# Reading an Interface: A Nanobody Against Ribonuclease P Protein Component

The target is the ribonuclease P protein component from Microcella, possibly one domain of it: MLARAHRVRSGSDFRETMRRGRKTANPTAVVYARSGEETAPVRFGIIVSKAVGGAVVRNRIKRRVRAICANVAPSIPAGTAVVIRMLPAAAEVSWDTLREQLTTTIRRAVNA

The binder is a nanobody, and this is its starting sequence, with both chains numbered sequentially: EVQLVESGGGLVQAGGSLRLSCVASGIASKLKAMAWYRQPPGNERDWVATIARNGIQEADSVKGRFTVSRDNAKNTLYLQMNSLEPEDTATYYCWDIKRNIWGQGTLVTVSS

Predicted starting complex, target first:
């Protein structure tokens, strides 16, 4: 479960991360990562538009992505903001494929 | 058993065009989510484009130049590559996202 302190909270923080962050993509997601103050925890924002599917599908994807974020967070430098925009193929992949591809893509965006 | 075979690669001058094909054999049902990746010499595989039920996505480096499409009657995925640059030199692979199956690749060389 992704803790509340690890969530991107403001619309401006979302926009700044997507505008200025390093961008990496795979078939299921576009990931943006931006460095920040080292005293702040790692923060994740998750965007799942209606293009991905209906409400049940989108909520399932959000839960899966939050679990992935919680797992990868300890390996990401403090102060980093990560925004993840899910793409339509996310509704068609297995859990194992989503987990592997998103973990890799998050790490690439952070280290780019 | 599903197999993916890419073809259409070759040598082309910068500014030129190529059309790659990826034929899927052994599929009883139509293709769903498919992707193109490429591996430049000495580098890791990079995502190029995805076609899924709910949309098409392209990497920023190829937007406006490459177009992914498919012909479900022929179980064939296409990549139309225009305005080729030397940086597009790579082995191109197709990937069946749901089945997690990769083709063997087709080499594209773009000379300056």
């Amino acid at each position: 479960m992704l803790a509340r302190a690890h969530r991107v909270r403001s619309g401006s923080d979302f926009r700044e991360t997507m505008r200025r962050g390093r961008k990496t993509a795979n078939p299921t997601a576009v990931v943006y990562a931006r460095s920040g103050e080292e005293t702040a925890p790692v923060r994740f924002g998750i965007i799942v538009s209606k293009a991905v599917g209906g409400a049940v599908v989108r909520n399932r994807i959000k839960r899966r992505v939050r679990a992935i974020c919680a797992n990868v967070a300890p390996s990401i430098p403090a102060g980093t903001a990560v925004v993840i925009r899910m793409l339509p193929a996310a509704a068609e992949v297995s859990w194992d494929t989503l987990r592997e591809q998103l973990t890799t893509t998050i790490r690439r965006a952070v280290n780019a | 058993e599903v197999q993916l075979v890419e073809s259409g690669g070759g040598l082309v001058q910068a500014g030129g065009s190529l059309r790659l094909s990826c034929v899927a054999s052994g599929i009883a049902s139509k293709l769903k989510a498919m992707a193109w990746y490429r591996q430049p010499p000495g580098n890791e595989r990079d995502w190029v484009a995805t076609i899924a039920r709910n949309g098409i996505q392209e990497a920023d480096s190829v937007k406006g130049r490459f177009t992914v499409s498919r012909d479900n009657a022929k179980n064939t995925l296409y990549l139309q590559m225009n305005s080729l640059e030397p940086e597009d030199t790579a082995t191109y692979y197709c990937w069946d996202i749901k089945r997690n199956i990769w083709g063997q690749g087709t080499l594209v060389t773009v000379s300056s």

Every structure and every binding outcome discussed here is computed by a model, not measured in a laboratory.

## 1. N54Y

N54 sits in CDR2 of the binder and packs against the target's P88. What happens when this small polar side chain becomes a large aromatic one that can still form hydrogen bonds?

The N54Y mutant is computed to be neither more nor less favorable than the starting design, so N54 stays. Y54 still packs on P88, adds A89, and its side chain hydrogen-bonds to the backbone of A89. R45 also gains a backbone hydrogen bond to the target's R108. Elsewhere, A33 loses its packing and backbone hydrogen bond to E92, and T50 loses P27. The local gains may simply be offset by these losses.

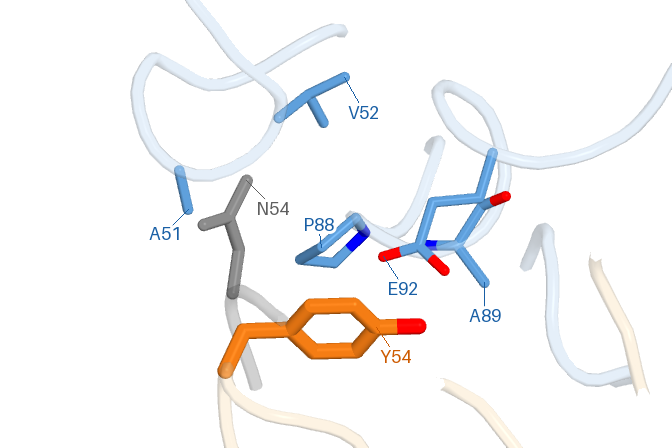
Close-up of N54Y, with the old side chain in gray, the new one in orange and the target's A51, V52, P88, A89 and E92 in blue. Each close-up shows one of several predicted models, with close polar atoms joined by dashes; the description keeps to bonds found in a majority of the models.

## 2. A35Y

A35, in CDR1, makes only slight contact with the target's P27. Is there room here for a tyrosine?

By the model, the A35Y mutant is far less likely to bind, and A35 is kept. The slight touch on P27 is not replaced by anything dependable, because the model cannot place this mutant on the target with confidence. A likely reason is size: tyrosine is much bulkier than alanine.

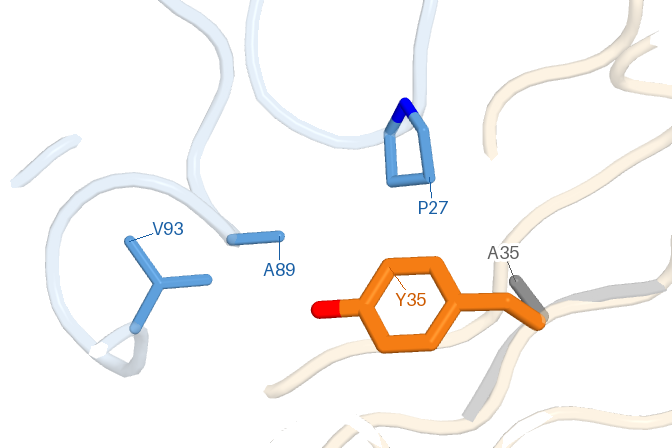
Close-up of A35Y laid onto the earlier design's pose, with the target's P27, A89 and V93 drawn.

## 3. A52V

A52 lies in CDR2 and packs on the target's A89. Does a slightly larger nonpolar side chain do the job differently?

A52V is expected to enhance affinity, and V52 is carried forward in the current lead. The valine packs on A89 just as the alanine did. Yet A33 and R53 both lose backbone hydrogen bonds to E92, and N54 no longer packs on P88. The listed contacts therefore don't explain the gain; a little more nonpolar surface facing A89 may contribute.

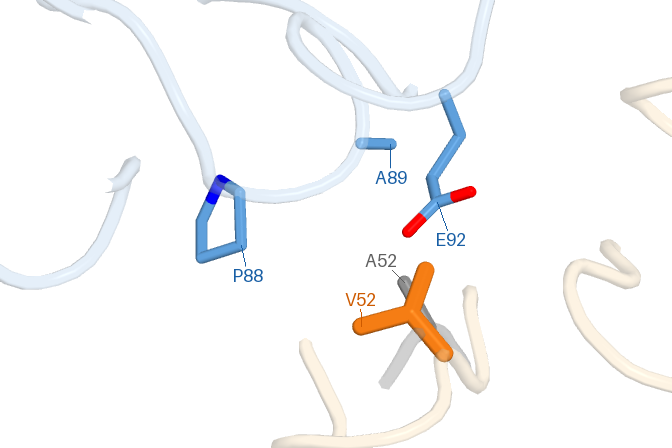
Close-up of A52V, with the target's P88, A89 and E92 drawn.

## 4. G55I

G55, also in CDR2, has no side chain beyond a hydrogen and no steady contact with the target. What could an isoleucine find there?

The G55I mutant is a better predicted binder than the current lead, so I55 joins V52. The new side chain packs on the target's A51 and P88. Around it, the binder's V52 now reaches P88 and E92, and the R53 side chain hydrogen-bonds to the backbone of A51. In exchange, T50 loses P27 and W95 loses Q101. The likeliest reason for the gain is the new nonpolar contact with A51 and P88.

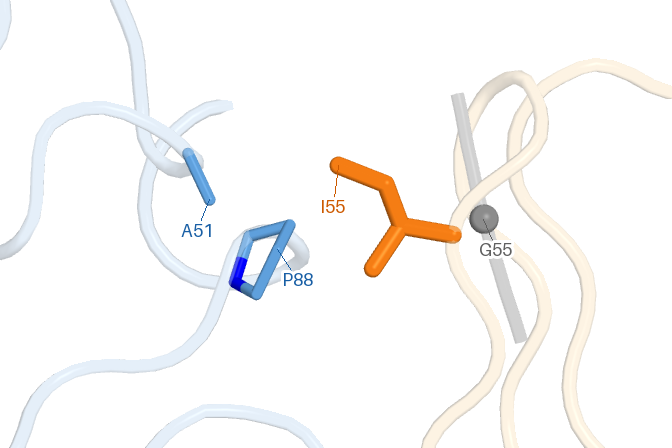
Close-up of G55I, with the target's A51 and P88 drawn.

## 5. T50V

T50, in CDR2, lightly touches the target's P27 and A89. Valine has a similar size but no hydroxyl. Does that matter?

It seems to: T50V is expected to reduce affinity, and T50 remains. This happens even though V50 packs on P27 and the W47 side chain gains a hydrogen bond to the backbone of A25. The visible cost is that W95 no longer packs on P27. Losing the polar hydroxyl may be part of the trouble, though no contact shows this directly.

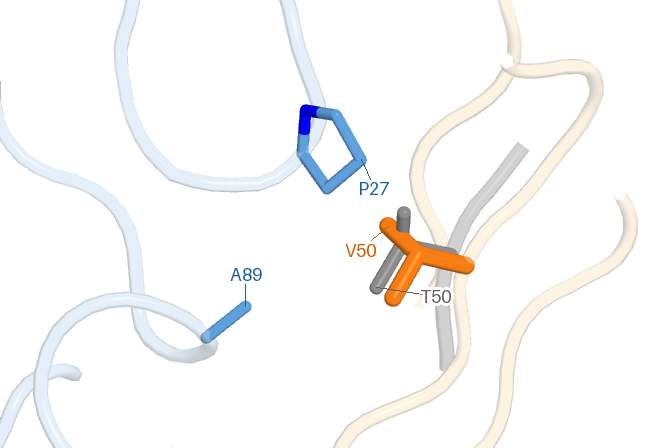
Close-up of T50V, with the target's P27 and A89 drawn.

## 6. I97Y

I97 belongs to CDR3 and packs on the target's E92 and V93. Would a tyrosine, larger and aromatic, cover them better?

No: this mutant is computed to be far less favorable than the current lead, and I97 is retained. The contacts with E92 and V93 give way to an uncertain placement, with no arrangement the model trusts. The added bulk of the aromatic ring is a plausible cause.

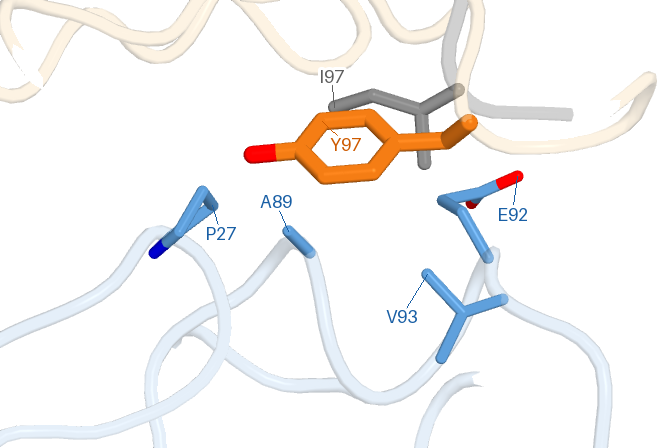
Close-up of I97Y, with the target's P27, A89, E92 and V93 drawn.

## 7. V52W

The current lead's V52 packs on the target's P88, A89 and E92. If valine serves here, does a much larger tryptophan serve as well?

The V52W mutant is a much poorer predicted binder, and V52 stays. W52 keeps P88 and hydrogen-bonds to E92, but no longer packs on A89. Some contacts appear: Y37 hydrogen-bonds to Q101, the binder's D46 forms a salt bridge with R108, and T50 packs on P27. Others vanish: R53 loses both its salt bridge with E92 and its hydrogen bond to the backbone of A51, while I55 lets go of A51. Tryptophan is probably too large to sit here without disturbing its neighbors.

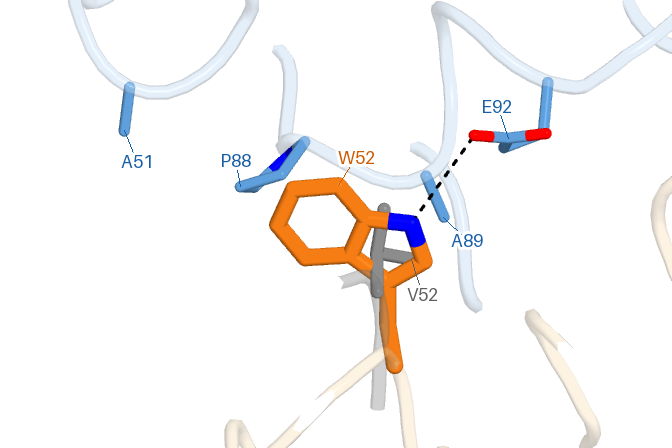
Close-up of V52W, with the target's A51, P88, A89 and E92 drawn.

## 8. I97A

Return to I97, which packs on E92 and V93. What if the side chain is cut back to alanine instead of enlarged?

By the model, the I97A mutant is more likely to bind, and A97 is carried forward alongside V52 and I55. Alanine itself makes only light contact with E92 and V93. The neighbors do more: K32 packs on E92, T50 on P27 and W95 on V93. A smaller residue may leave them room to do so.

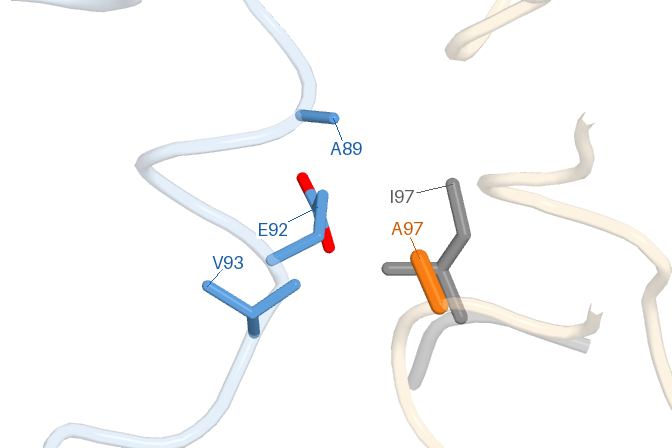
Close-up of I97A, with the target's A89, E92 and V93 drawn.

## 9. A35L

A35 still only grazes the target's P27. Leucine is nonpolar and lacks an aromatic ring. Can it use this spot?

A35L is expected to reduce affinity greatly, so alanine remains. L35 does pack on P27, and E44 gains a salt bridge with R108. But T50 and W95 both lose their packing on P27. The larger side chain seems to take the place of its neighbors rather than add to them.

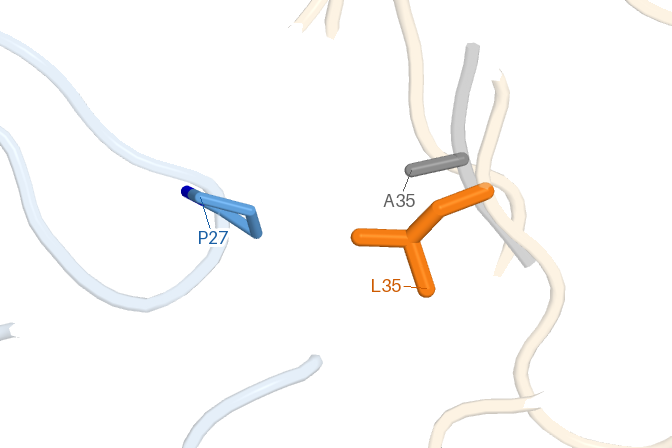
Close-up of A35L, with the target's P27 drawn.

## 10. R53F

R53, in CDR2, uses its side chain twice, in a hydrogen bond to the backbone of the target's A51 and a salt bridge with E92. What is lost if it becomes phenylalanine, which has no charge?

Very little, it appears: the mutant is predicted to bind about as well as the current lead, which keeps R53. F53 makes no steady contact with the target, so both polar links disappear. The contacts don't explain why the prediction holds level.

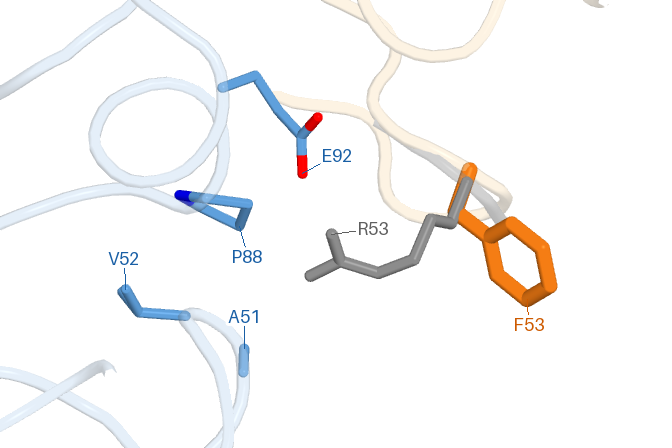
Close-up of R53F, with the target's A51, V52, P88 and E92 drawn.

## 11. K98R

K98, in CDR3, lightly touches the target's E92. Both lysine and arginine are positively charged. Does the exchange change anything?

The contacts change, but K98R is computed to be no more favorable than the current lead, and K98 stays. R98 packs on E92 and forms a salt bridge with it, while E44 gains one with R108. Perhaps E92, already engaged by the positive charge of R53, gains little from another partner.

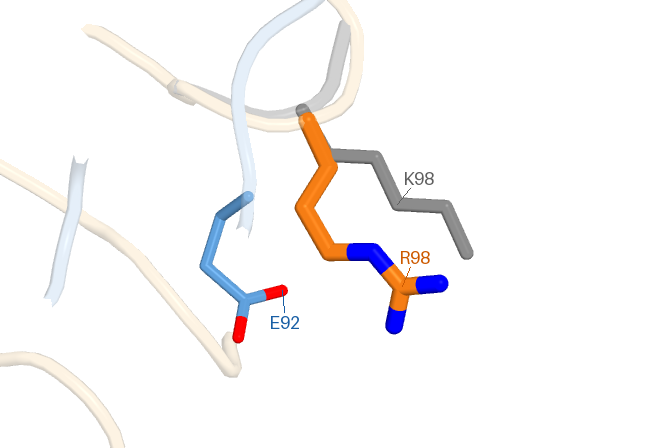
Close-up of K98R, with the target's E92 drawn.

## 12. T50S

T50 now packs on the target's P27. Serine is smaller but keeps the hydroxyl. Is that enough?

The T50S mutant is an equal predicted binder, neither better nor poorer, and T50 is retained. S50 still packs on P27. The R53 side chain gains a hydrogen bond to the backbone of the target's V52, and N100 gains one to T97. Keeping a small polar side chain may be what preserves the prediction.

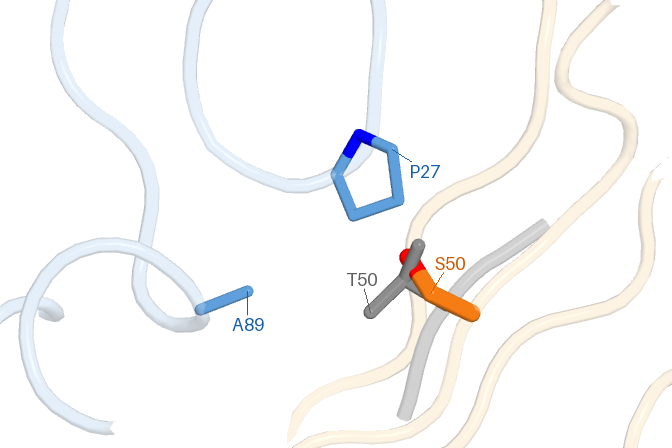
Close-up of T50S, with the target's P27 and A89 drawn.

## 13. V52L

The binder's V52 packs on the target's P88 and A89. Leucine is just as nonpolar and only slightly larger. Is it interchangeable with valine?

Not according to the model, which finds V52L less likely to bind; valine stays. L52 packs on P88 and E92 but gives up A89. N100 gains a hydrogen bond to T97, while R53 loses its hydrogen bond to the backbone of A51 and I55 loses its packing there. Even this modest extra size may crowd the site.

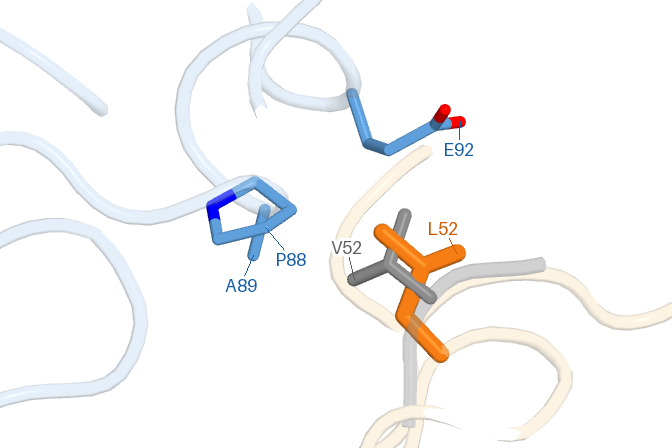
Close-up of V52L, with the target's P88, A89 and E92 drawn.

## 14. S29Y

S29 lies in CDR1 with no steady contact to the target. Can a tyrosine reach across?

It doesn't, and S29Y leaves the predicted affinity essentially unchanged, so S29 remains. Y29 makes no steady contact either, which fits the flat outcome.

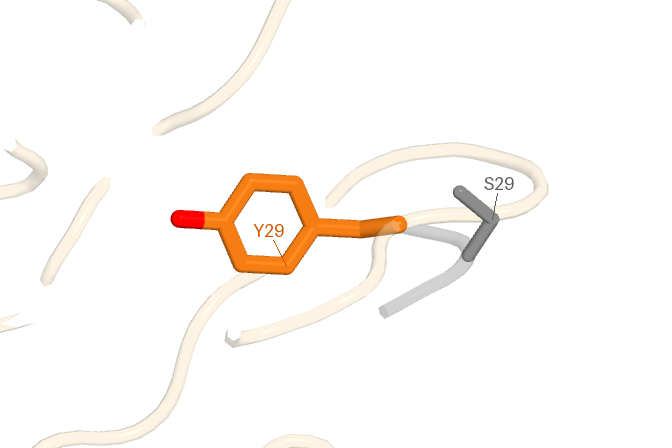
Close-up of S29Y, with no target residue close enough to be drawn.

## 15. I56T

I56 is in CDR2, next to I55, but has no steady contact with the target. Does it matter if this nonpolar residue becomes a polar threonine?

The I56T mutant is computed to be on a par with the current lead, which keeps I56. T56 touches nothing steadily. E44 gains a salt bridge with R108, yet the prediction doesn't move with it.

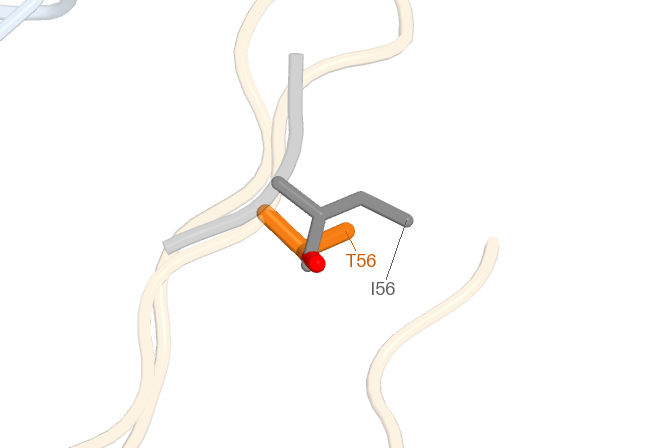
Close-up of I56T, with no target residue close enough to be drawn.

## 16. K30T

K30, in CDR1, carries a positive charge but has no steady contact with the target. Is the charge useful anyway?

Apparently not: K30T is expected neither to enhance nor to reduce affinity, and K30 is left in place. T30 makes no steady contact either, so there is little for the substitution to alter.

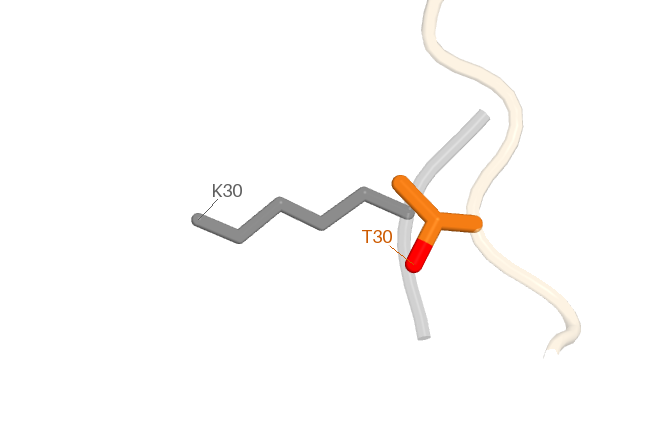
Close-up of K30T, with no target residue close enough to be drawn.

## 17. A33D

A33, in CDR1, packs on the target's E92. What follows when this small neutral residue becomes a negatively charged aspartate?

The A33D mutant is a far poorer predicted binder, and A33 stays. The packing on E92 is replaced by no placement the model is sure of. Aspartate and E92 are both negatively charged, so repulsion is the likely reason.

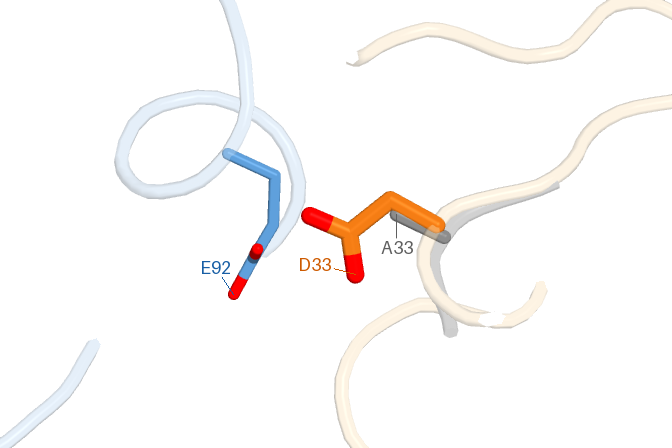
Close-up of A33D laid onto the earlier design's pose, with the target's E92 drawn.

## What this target wants from a binder

The best design is the last lead, which carries A52V, G55I and I97A and is a far better predicted binder than the start: EVQLVESGGGLVQAGGSLRLSCVASGIASKLKAMAWYRQPPGNERDWVATIVRNIIQEADSVKGRFTVSRDNAKNTLYLQMNSLEPEDTATYYCWDAKRNIWGQGTLVTVSS

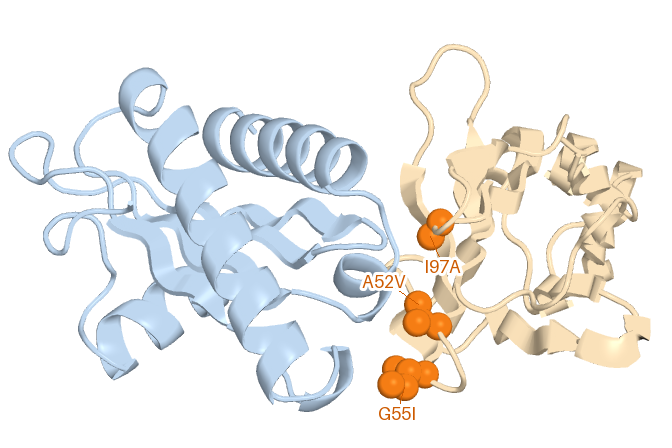
The whole final complex, with the target in pale blue, the binder in pale orange and the side chains that differ from the start as orange spheres.

What do the predictions favor? In CDR2, they favor a nonpolar side chain of just the right size at position 52, facing the target's P88 and A89: valine is preferred to alanine, leucine and tryptophan. At 55, isoleucine improves on glycine, packing on A51 and P88. At 50, a small side chain with a hydroxyl suits P27, since threonine and serine are level and valine is worse.

Small residues are also favored at 35 and 97. Tyrosine and leucine both fail badly at 35; at 97, alanine is preferred to isoleucine, and tyrosine does far worse. At 33, beside E92, a negative charge is best avoided.

Positive charge near E92 looks sensible, and K32 and R53 both form salt bridges with it in the final model. Still, R53F costs nothing in the prediction and K98R adds nothing, so no single one of these links should be treated as essential. Positions 29, 30, 54 and 56 tolerate the substitutions tried.

Y37, W47 and W95 pack on P27, W95 also meets V93 and T97, and D60 pairs with K23. None of these four was varied, so keeping them is a cautious reading of the contacts rather than a tested lesson.